Student: What are we starting from, and how does it sit?

Tutor: The target is ferrous iron transport protein A from Curtobacterium, and the binder is a nanobody. Nothing here has been made or measured, so all structures and outcomes are predictions.

Student: I have these sequences, numbered sequentially along each chain.

Target: MTDPDLPTTGPSQAALARARALAALDGAELGDRLVVRAHDGDGARDALGELTDRTADTVTIATRRGPVTVRRSDVVAAKPVPPPPPRRARRSEVEPSS

Starting nanobody: QVQLQESGGGLVQAGGSLRLSCAASAASISLLTMGWYRQAPGKERAAAAAASVSGNTYAADSVKGRFTISRDNAKNTVYLQMNSLKPEDTAVYYCAAVPPSSFRRPYWGQGTQVTVSS

Computed backbone of the complex, before any changes:
């Protein structure tokens, strides 16, 4: 690639990342595990867990601390996440997870 | 500030059924995503079912086909019908109401115990 300095045709990189995130959320099945980054005040926060609800305006992620809703207007990025590693391989020692 | 109170838990034999209720007060649930979450002994709390504002529903794979969430906005109440219960369904079941704004804390009920004996 020979032109790293002239990236100006088309939508901004933030707009493309957001469009891809929204498409990923719309294409996901309920139950899919995702991380969603979204604006929260003057910063950003991640919601990690299973997608449990989707409306025209929001998605809801079941996180370890409980459900979190994220407005689609606040979404910055989203990606699928692999399932957590199986803990059962060492059940005698690892079981105190709760 | 919505307040949630679960009821309908108890002891039931495997293969049996229970219906949980979550009565909401102090605010309407009509604009809130509602859900049922459960925490089994030694496990993390996990979503069992959710009902969107628009009427779409979700059930976790472990309960799909056996548990059905429904909402009745006129009664300000959410239900979880649990059929074909298994011992692994033993847990404290919590009702949750999720505000529609990003990253707001959910409202929780106090929980109701469901115990499924073999």
């Amino acid at each position: 690639m020979t032109d790293p300095d002239l990236p100006t045709t088309g939508p901004s990189q933030a707009a493309l990342a957001r469009a891809r995130a929204l498409a990923a959320l719309d294409g996901a099945e309920l139950g899919d595990r995702l991380v969603v980054r979204a604006h929260d005040g003057d910063g950003a926060r991640d919601a990690l867990g299973e997608l449990t609800d989707r409306t025209a305006d929001t998605v809801t992620i079941a996180t370890r601390r409980g459900p979190v809703t994220v407005r689609r207007s606040d979404v910055v990025a989203a990606k699928p996440v692999p399932p957590p590693p199986p803990r059962r391989a060492r059940r005698s020692e690892v079981e105190p997870s709760s | 500030q919505v307040q949630l109170q679960e009821s309908g838990g108890g002891l039931v034999q495997a293969g049996g059924s229970l219906r949980l209720s979550c009565a909401a007060s102090a605010a309407s649930i009509s604009l809130l995503t509602m859900g049922w979450y459960r925490q089994a002994p030694g496990k993390e709390r996990a979503a069992a079912a959710a009902a969107s504002v628009s009427g779409n529903t979700y059930a976790a794979d472990s309960v799909k086909g056996r548990f059905t969430i429904s909402r009745d906005n006129a009664k300000n109440t959410v239900y979880l019908q649990m059929n074909s219960l298994k011992p692994e369904d033993t847990a404290v079941y919590y009702c949750a109401a999720v505000p529609p704004s990003s990253f707001r804390r959910p409202y929780w009920g106090q929980g109701t115990q469901v115990t499924v004996s073999s």

Tutor: The nanobody's CDR3 lies along the target strand from Pro67 to Arg71. Its CDR1 reaches target Asp53, its CDR2 meets target Thr52, and its framework Glu44 forms a salt bridge with target Arg64. Mutations are always in the binder, and the residues they touch are the target's.

Student: The first candidate has tryptophan in place of Asn56, histidine in place of Ser102 and tyrosine in place of Phe103. What do the originals touch?

Tutor: Asn56 grazes Arg54, Ser102 hydrogen-bonds to Asp74 and the Arg71 backbone, and Phe103 rests on Ala38, Asp40, Arg45, Val68 and Val70, pairing backbones with Thr69. Predicted binding is far weaker, with no reliable pose. Every replacement is larger, so crowding is plausible.

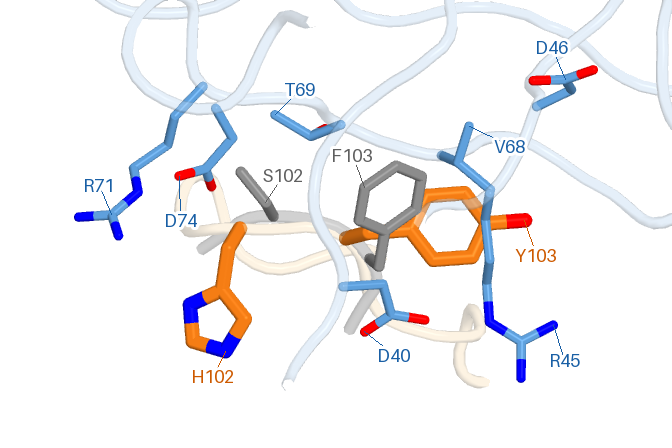
Tyr103 and His102 near target Asp40, Thr69 and Asp74, with old side chains gray, new ones orange and target residues blue. Each close-up shows one of several predicted models, with close polar atoms joined by dashes; some don't hold up in repeat predictions, and the text doesn't count them.

Student: What about serine in place of Thr33, phenylalanine in place of Tyr58 and glycine in place of Pro100?

Tutor: Thr33 hydrogen-bonds to Asp53, Tyr58 covers Leu30, Gly31 and Thr52, and Pro100 hardly touches anything. The modelled interface improves, making this the baseline. Ser33 bonds to both Asp53 and Thr60, Phe58 loses Leu30, and binder Ala50, Ser52 and Val53 gain contacts. Smaller residues may let the loops settle closer.

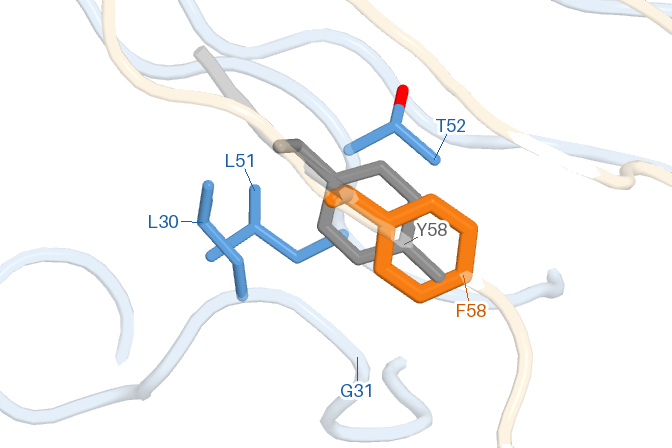
Phenylalanine at 58 beside target Leu30, Gly31 and Thr52.

Student: Tyrosine in place of Ser33, aspartate in place of Val98 and alanine in place of Pro106?

Tutor: Ser33 holds Asp53 and Thr60, Val98 lies against Thr60 and Pro67 through Thr69, and Pro106 meets Pro67. Predicted affinity is much lower, and no dependable pose emerges. Bulk at 33 or a buried charge at 98 could be responsible.

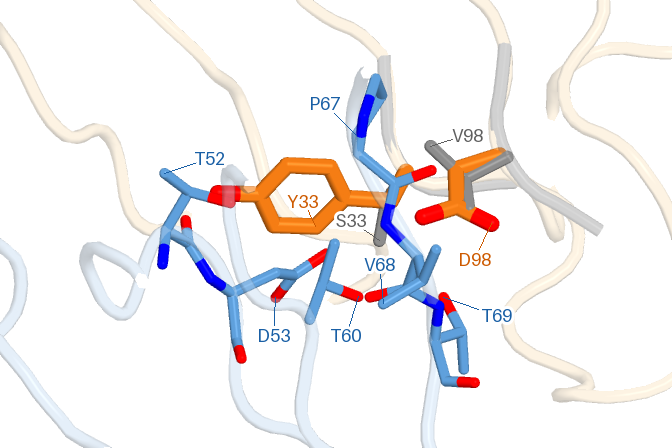
Asp98 and Tyr33 overlaid on the baseline pose near target Asp53, Thr60 and Pro67.

Student: Aspartate in place of Ser33, proline in place of Val53, tyrosine in place of Phe58 and glutamine in place of Val98?

Tutor: Ser33 and Val98 bridge to Thr60, Val53 touches Thr55 and bonds through its backbone to Asp53, and Phe58 covers Gly31 and Thr52. The modelled interface deteriorates sharply, leaving the pose uncertain. Asp33 may repel target Asp53, and proline cannot donate a backbone hydrogen bond.

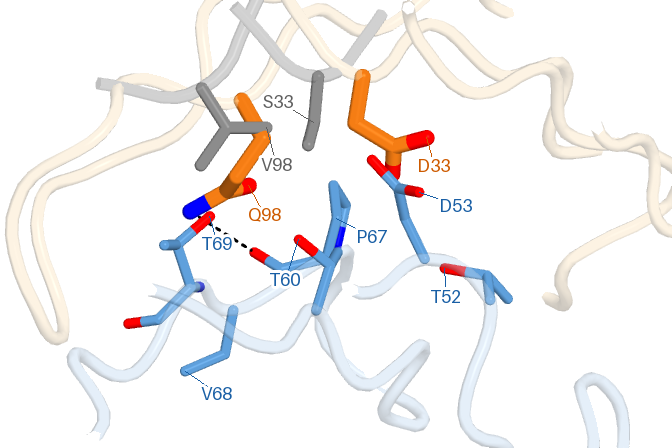
Gln98 and Asp33 near target Asp53, Thr60 and Val68.

Student: Asparagine in place of Ser33, tyrosine in place of Phe58, proline in place of Val98 and alanine in place of Pro106?

Tutor: These touch Asp53, Thr52 and, for the last two, Pro67. The set is expected to reduce affinity greatly, with no settled pose. Moving prolines around might reshape CDR3.

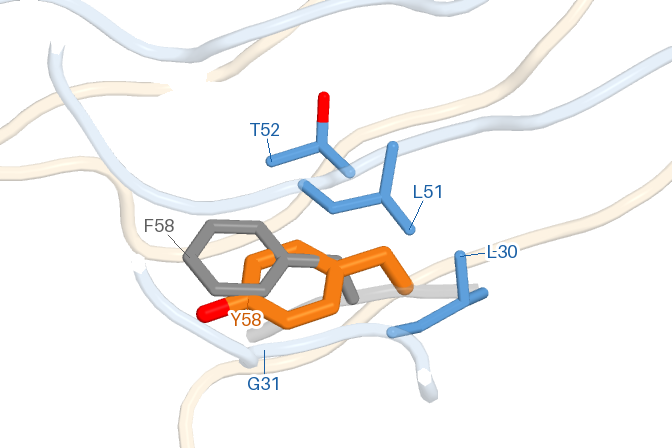
Tyrosine at 58 beside target Leu30, Gly31 and Thr52.

Student: Threonine in place of Ala50, serine in place of Ala96, arginine in place of Gly100 and tyrosine in place of Phe103?

Tutor: Ala50 touches Thr52, Ala96 touches Pro67, Gly100 skims Arg71, and Phe103 occupies the patch around Ala38. Predicted binding is far weaker, without a trustworthy pose. The alanines may have little spare room, and Arg100 could repel target Arg71.

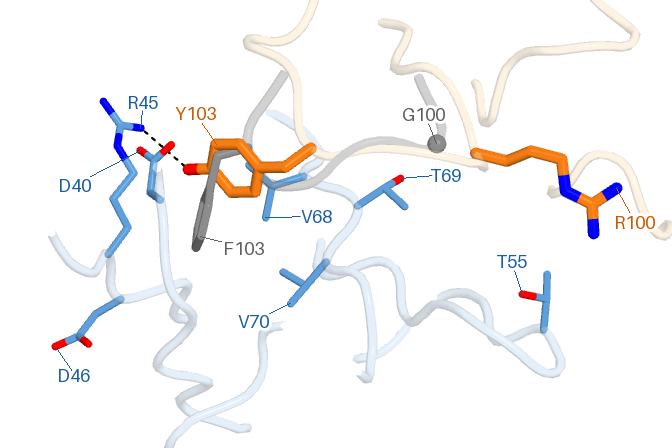
Tyr103 and Arg100 near target Asp40, Arg45 and Thr69.

Student: Leucine in place of Ala50, serine in place of Ala96 and methionine in place of Phe103?

Tutor: The originals meet Thr52, Pro67 and the Ala38 patch. Again predicted affinity is much lower and the pose unresolved. Enlarging Ala50 and making Ala96 polar both recur, so either is suspect.

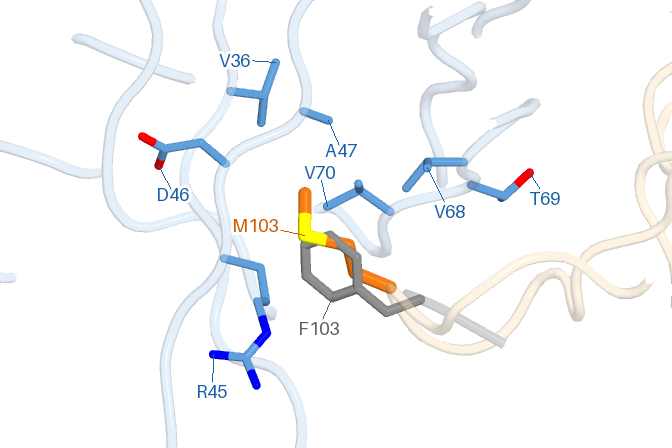
Methionine at 103 near target Arg45, Ala47 and Val70.

Student: Leucine in place of both Phe58 and Val98, asparagine in place of Gly100 and threonine in place of Ser101?

Tutor: Phe58 covers Thr52, Val98 presses on the Pro67 strand, and the others brush Thr69 and Arg71. The modelled interface deteriorates badly, with no credible pose. Leucine branches farther out than valine and might fit poorly at 98.

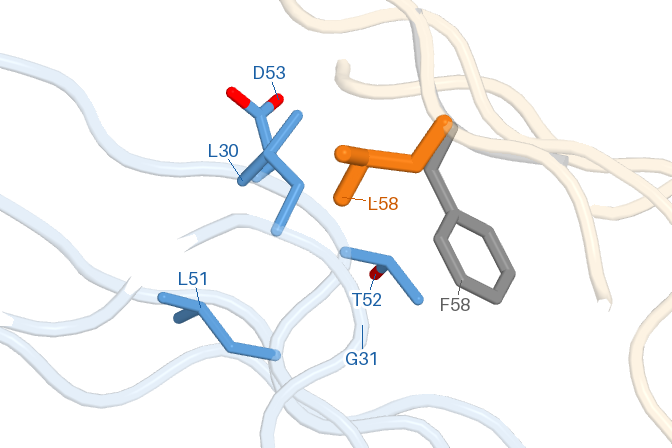
Leucine at 58 overlaid on the baseline pose near target Gly31 and Thr52.

Student: Glutamate in place of Ser33, methionine in place of Phe58, and leucine in place of both Ser52 and Pro106?

Tutor: Both serines contact Asp53, Phe58 contacts Thr52, and Pro106 contacts Pro67. Predicted binding is much weaker, and the binder finds no clear placement. An acid and a greasy side chain are probably poor neighbours for target Asp53.

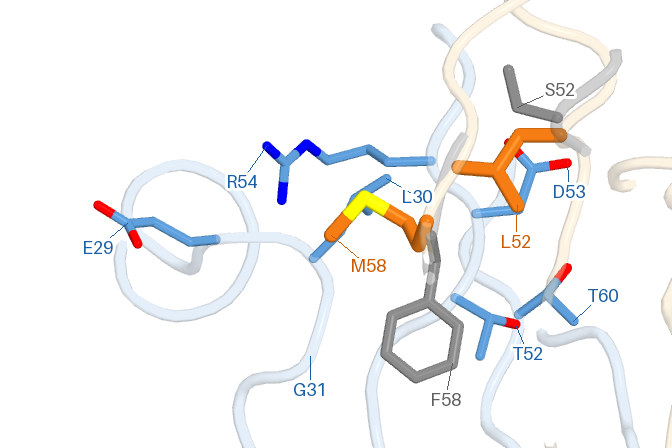
Met58 and Leu52 overlaid on the baseline pose near target Gly31, Thr52 and Asp53.

Student: Asparagine in place of Ser33, tyrosine in place of Phe58, aspartate in place of Val98 and proline in place of Gly100?

Tutor: Ser33 bonds to Asp53 and Thr60, Phe58 covers Thr52, Val98 lines the Pro67 strand, and Gly100 is nearly free. Predicted affinity is far lower, though a pose survives. Asn33 and Asp98 bond to Thr69 and Tyr58 regains Leu30, but binder Ala50 and Val53 lose their contacts. The new bonds may not repay the cost of stripping water from aspartate.

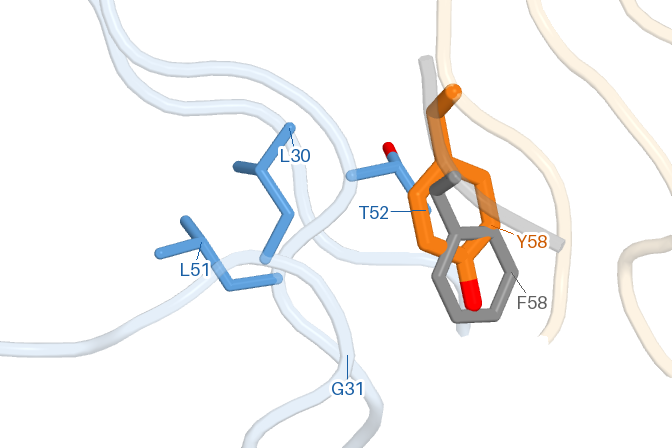
Tyrosine at 58 with target Leu30, Gly31 and Thr52.

Student: Leucine in place of Phe58, alanine in place of both Val98 and Pro99, and serine in place of Gly100?

Tutor: Phe58, Val98 and Gly100 sit as before, and Pro99's backbone bonds to Thr69. Predicted binding is about the same, so the baseline stays. Ala99 keeps that bond, Ala98 retains only Pro67, Leu58 adds Leu30, and binder Phe103 gains Asp46 and Ala47. Gains seem to offset losses.

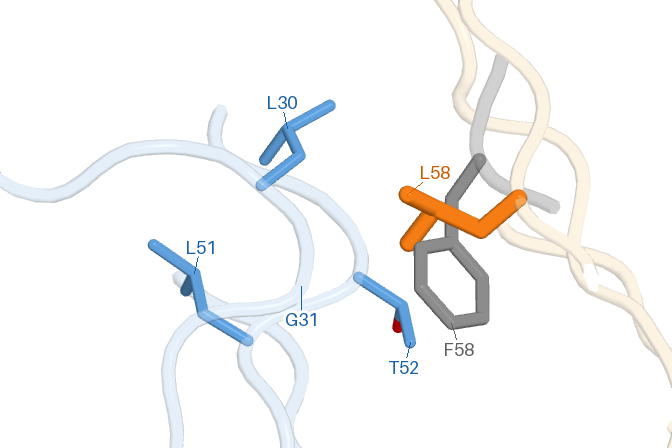
Leucine at 58 beside target Leu30, Gly31 and Thr52.

Student: Lysine in place of Ser33, asparagine in place of Ala50, serine in place of Phe58 and glutamate in place of Phe103?

Tutor: Ser33 holds Asp53, Ala50 and Phe58 flank Thr52, and Phe103 lies against Asp40. This is expected to reduce affinity severely, and no firm pose remains. Nonpolar packing is probably lost, and Glu103 may repel target Asp40.

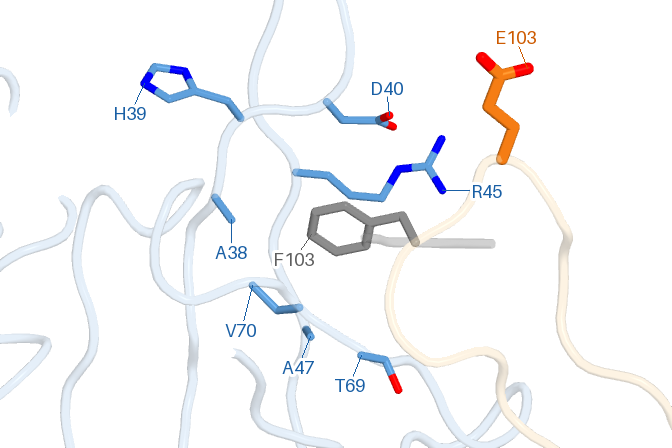
Glutamate at 103 overlaid on the baseline pose near target Ala38, Asp40 and Arg45.

Student: Threonine in place of Ser33, aspartate in place of Ser52, glutamine in place of Thr57 and leucine in place of Gly100?

Tutor: The serines touch Asp53, while Thr57 grazes Leu30 and Gly100 grazes Thr58. The modelled interface deteriorates greatly. Leu100 now packs against Thr58, but Thr33 lacks serine's hydrogen bonds. Asp52 makes a backbone bond to target Asp53 yet brings like charges together, a likely penalty.

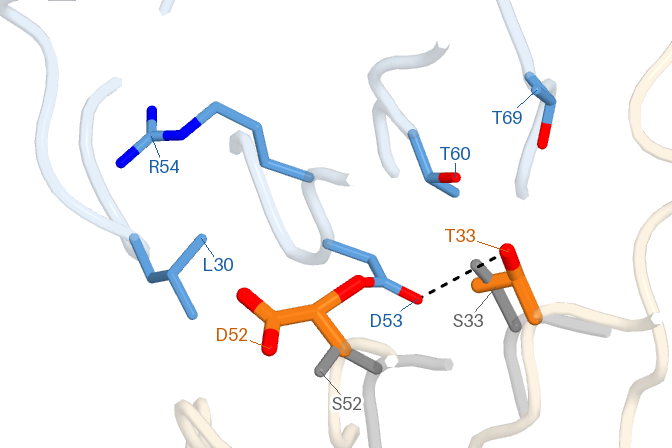
Asp52 and Thr33 near target Asp53 and Thr60.

Student: Leucine in place of Ala50, Val53 and Val98, with tyrosine in place of Phe103?

Tutor: They contact Thr52, Thr55, the Pro67 strand and the Ala38 patch, respectively. Predicted affinity is much lower, with no convincing pose. Enlarging them all may hold the surfaces apart.

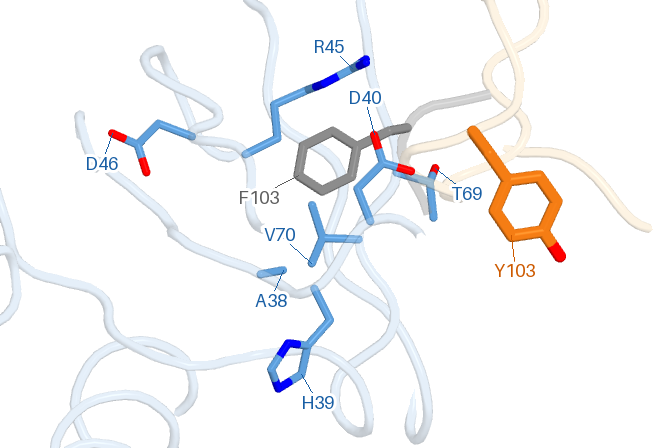
Tyrosine at 103 overlaid on the baseline pose near target Ala38, Asp40 and Arg45.

Student: Phenylalanine in place of Ala50, glutamate in place of Ser52 and tryptophan in place of Phe58?

Tutor: All face the target around Thr52 and Asp53. Predicted binding is far weaker and the pose undetermined. Large rings may crowd Thr52, while glutamate again confronts Asp53 with negative charge.

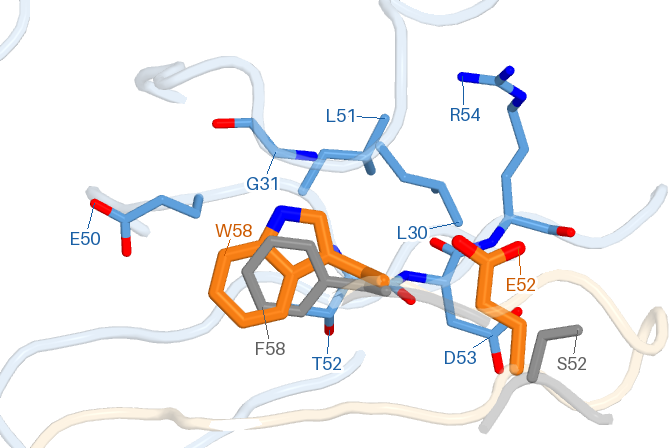
Trp58 and Glu52 overlaid on the baseline pose near target Thr52 and Asp53.

Student: Glycine in place of Ser52, leucine in place of Val98, lysine in place of Ser102 and tyrosine in place of Phe103?

Tutor: Ser52 touches Asp53, Val98 touches Pro67, Ser102 bonds to Arg71 and Asp74, and Phe103 covers Ala38. The modelled interface deteriorates markedly, without a reliable pose. Leu98 and Tyr103 keep accompanying such losses, though neither is ever changed alone.

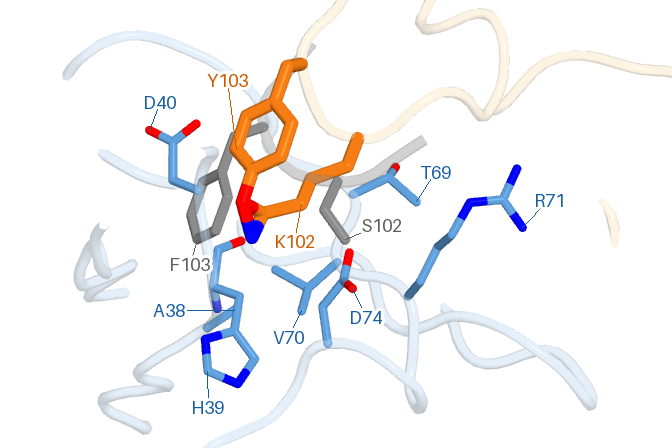
Tyr103 and Lys102 overlaid on the baseline pose near target Asp40, Arg71 and Asp74.

Student: Asparagine in place of both Ser33 and Ser52, tyrosine in place of Phe58 and glycine in place of Phe103?

Tutor: The serines contact Asp53, Phe58 covers Thr52, and Phe103 fills the Ala38 patch. Predicted affinity is higher, so this becomes the baseline. The pose shifts: Asn33 bonds to Thr60 and Thr69, Asn52 bonds to the Thr52 backbone, Tyr58 reaches Leu30, and binder Ser54 and Asn56 bond to Asp53. Gly103 keeps only the backbone pairing with Thr69. Removing the ring may permit this shift, and earlier losses with Asn33 and Tyr58 suggest that context matters.

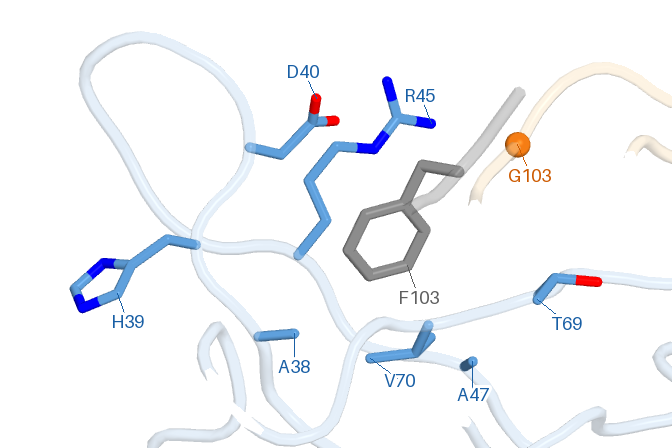
Glycine at 103 near target Ala38, Arg45 and Thr69.

Student: Serine in place of Asn52, isoleucine in place of Val98, alanine in place of Gly100 and tryptophan in place of Arg104?

Tutor: Asn52 bonds to Thr52, Val98 touches Pro67 and Val68, Gly100 skims Thr69, and Arg104 forms a salt bridge with Asp40. The combination is expected to enhance affinity and is carried forward. Ser52 gives up the bond, but Ile98 adds Thr69, and Trp104 spreads over Ala38, Arg45, Asp46, Ala47, Val68 and Val70. Refilling much of Phe103's former site probably outweighs the lost salt bridge, though no mutation is isolated.

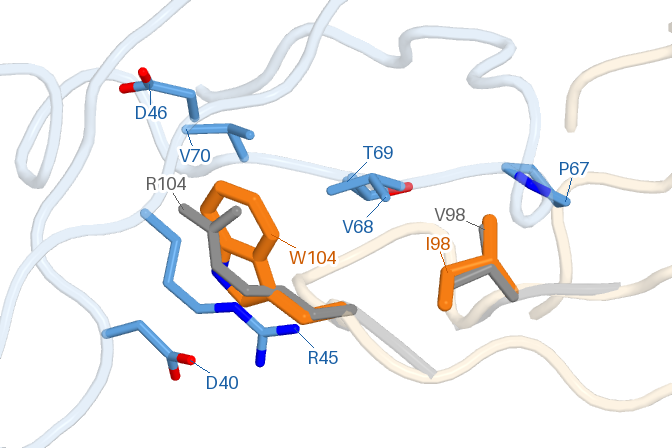
Trp104 and Ile98 against target Arg45, Pro67, Val68 and Val70.

Student: Threonine in place of both Asn33 and Ile98, arginine in place of Ser102 and alanine in place of Pro106?

Tutor: Asn33 bonds to Thr60, Ile98 lines Pro67 through Thr69, Ser102 touches Arg71, and Pro106 covers Gly66 and Pro67. Predicted binding is much weaker. Ala106 keeps its contacts, but Thr33 loses the bond and Thr98 loses Thr69. Arg102 gains salt bridges to Asp40 and Asp74 while approaching positive Arg71, and these apparently cannot offset the losses.

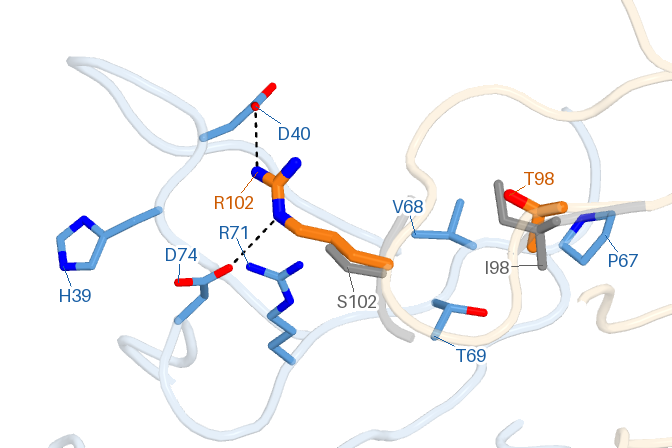
Arg102 and Thr98 near target Asp40, Pro67, Arg71 and Asp74.

Student: Which design is best overall?

Tutor: The baseline with Trp104, whose predicted binding is far stronger than the starting design's and whose pose is confident.

Its sequence: QVQLQESGGGLVQAGGSLRLSCAASAASISLLNMGWYRQAPGKERAAAAAASVSGNTYAADSVKGRFTISRDNAKNTVYLQMNSLKPEDTAVYYCAAIPASSGWRPYWGQGTQVTVSS

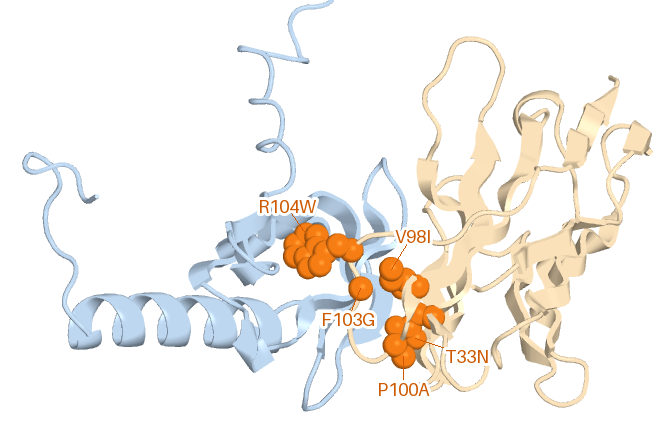
The final complex, with the target pale blue, the binder pale orange and side chains that differ from the start as orange spheres.

Student: So what does this target want?

Tutor: The predictions favor a CDR3 whose backbone bonds to target Thr69 through positions 99 and 103, with isoleucine or valine at 98 against Pro67. They favor an aromatic ring on the Ala38 patch, best supplied by Trp104 next to Gly103. Neutral polar residues suit binder positions 33, 52, 54 and 56, facing target Thr60 and Asp53. Alanine at 50 and tyrosine or phenylalanine at 58 cover target Thr52, while binder Glu44 pairs with target Arg64.

They disfavor acids near target Asp53, larger residues at 50 or 102, polar ones at 98 and tyrosine at 103. Because mutations always come in groups, these are patterns rather than isolated effects.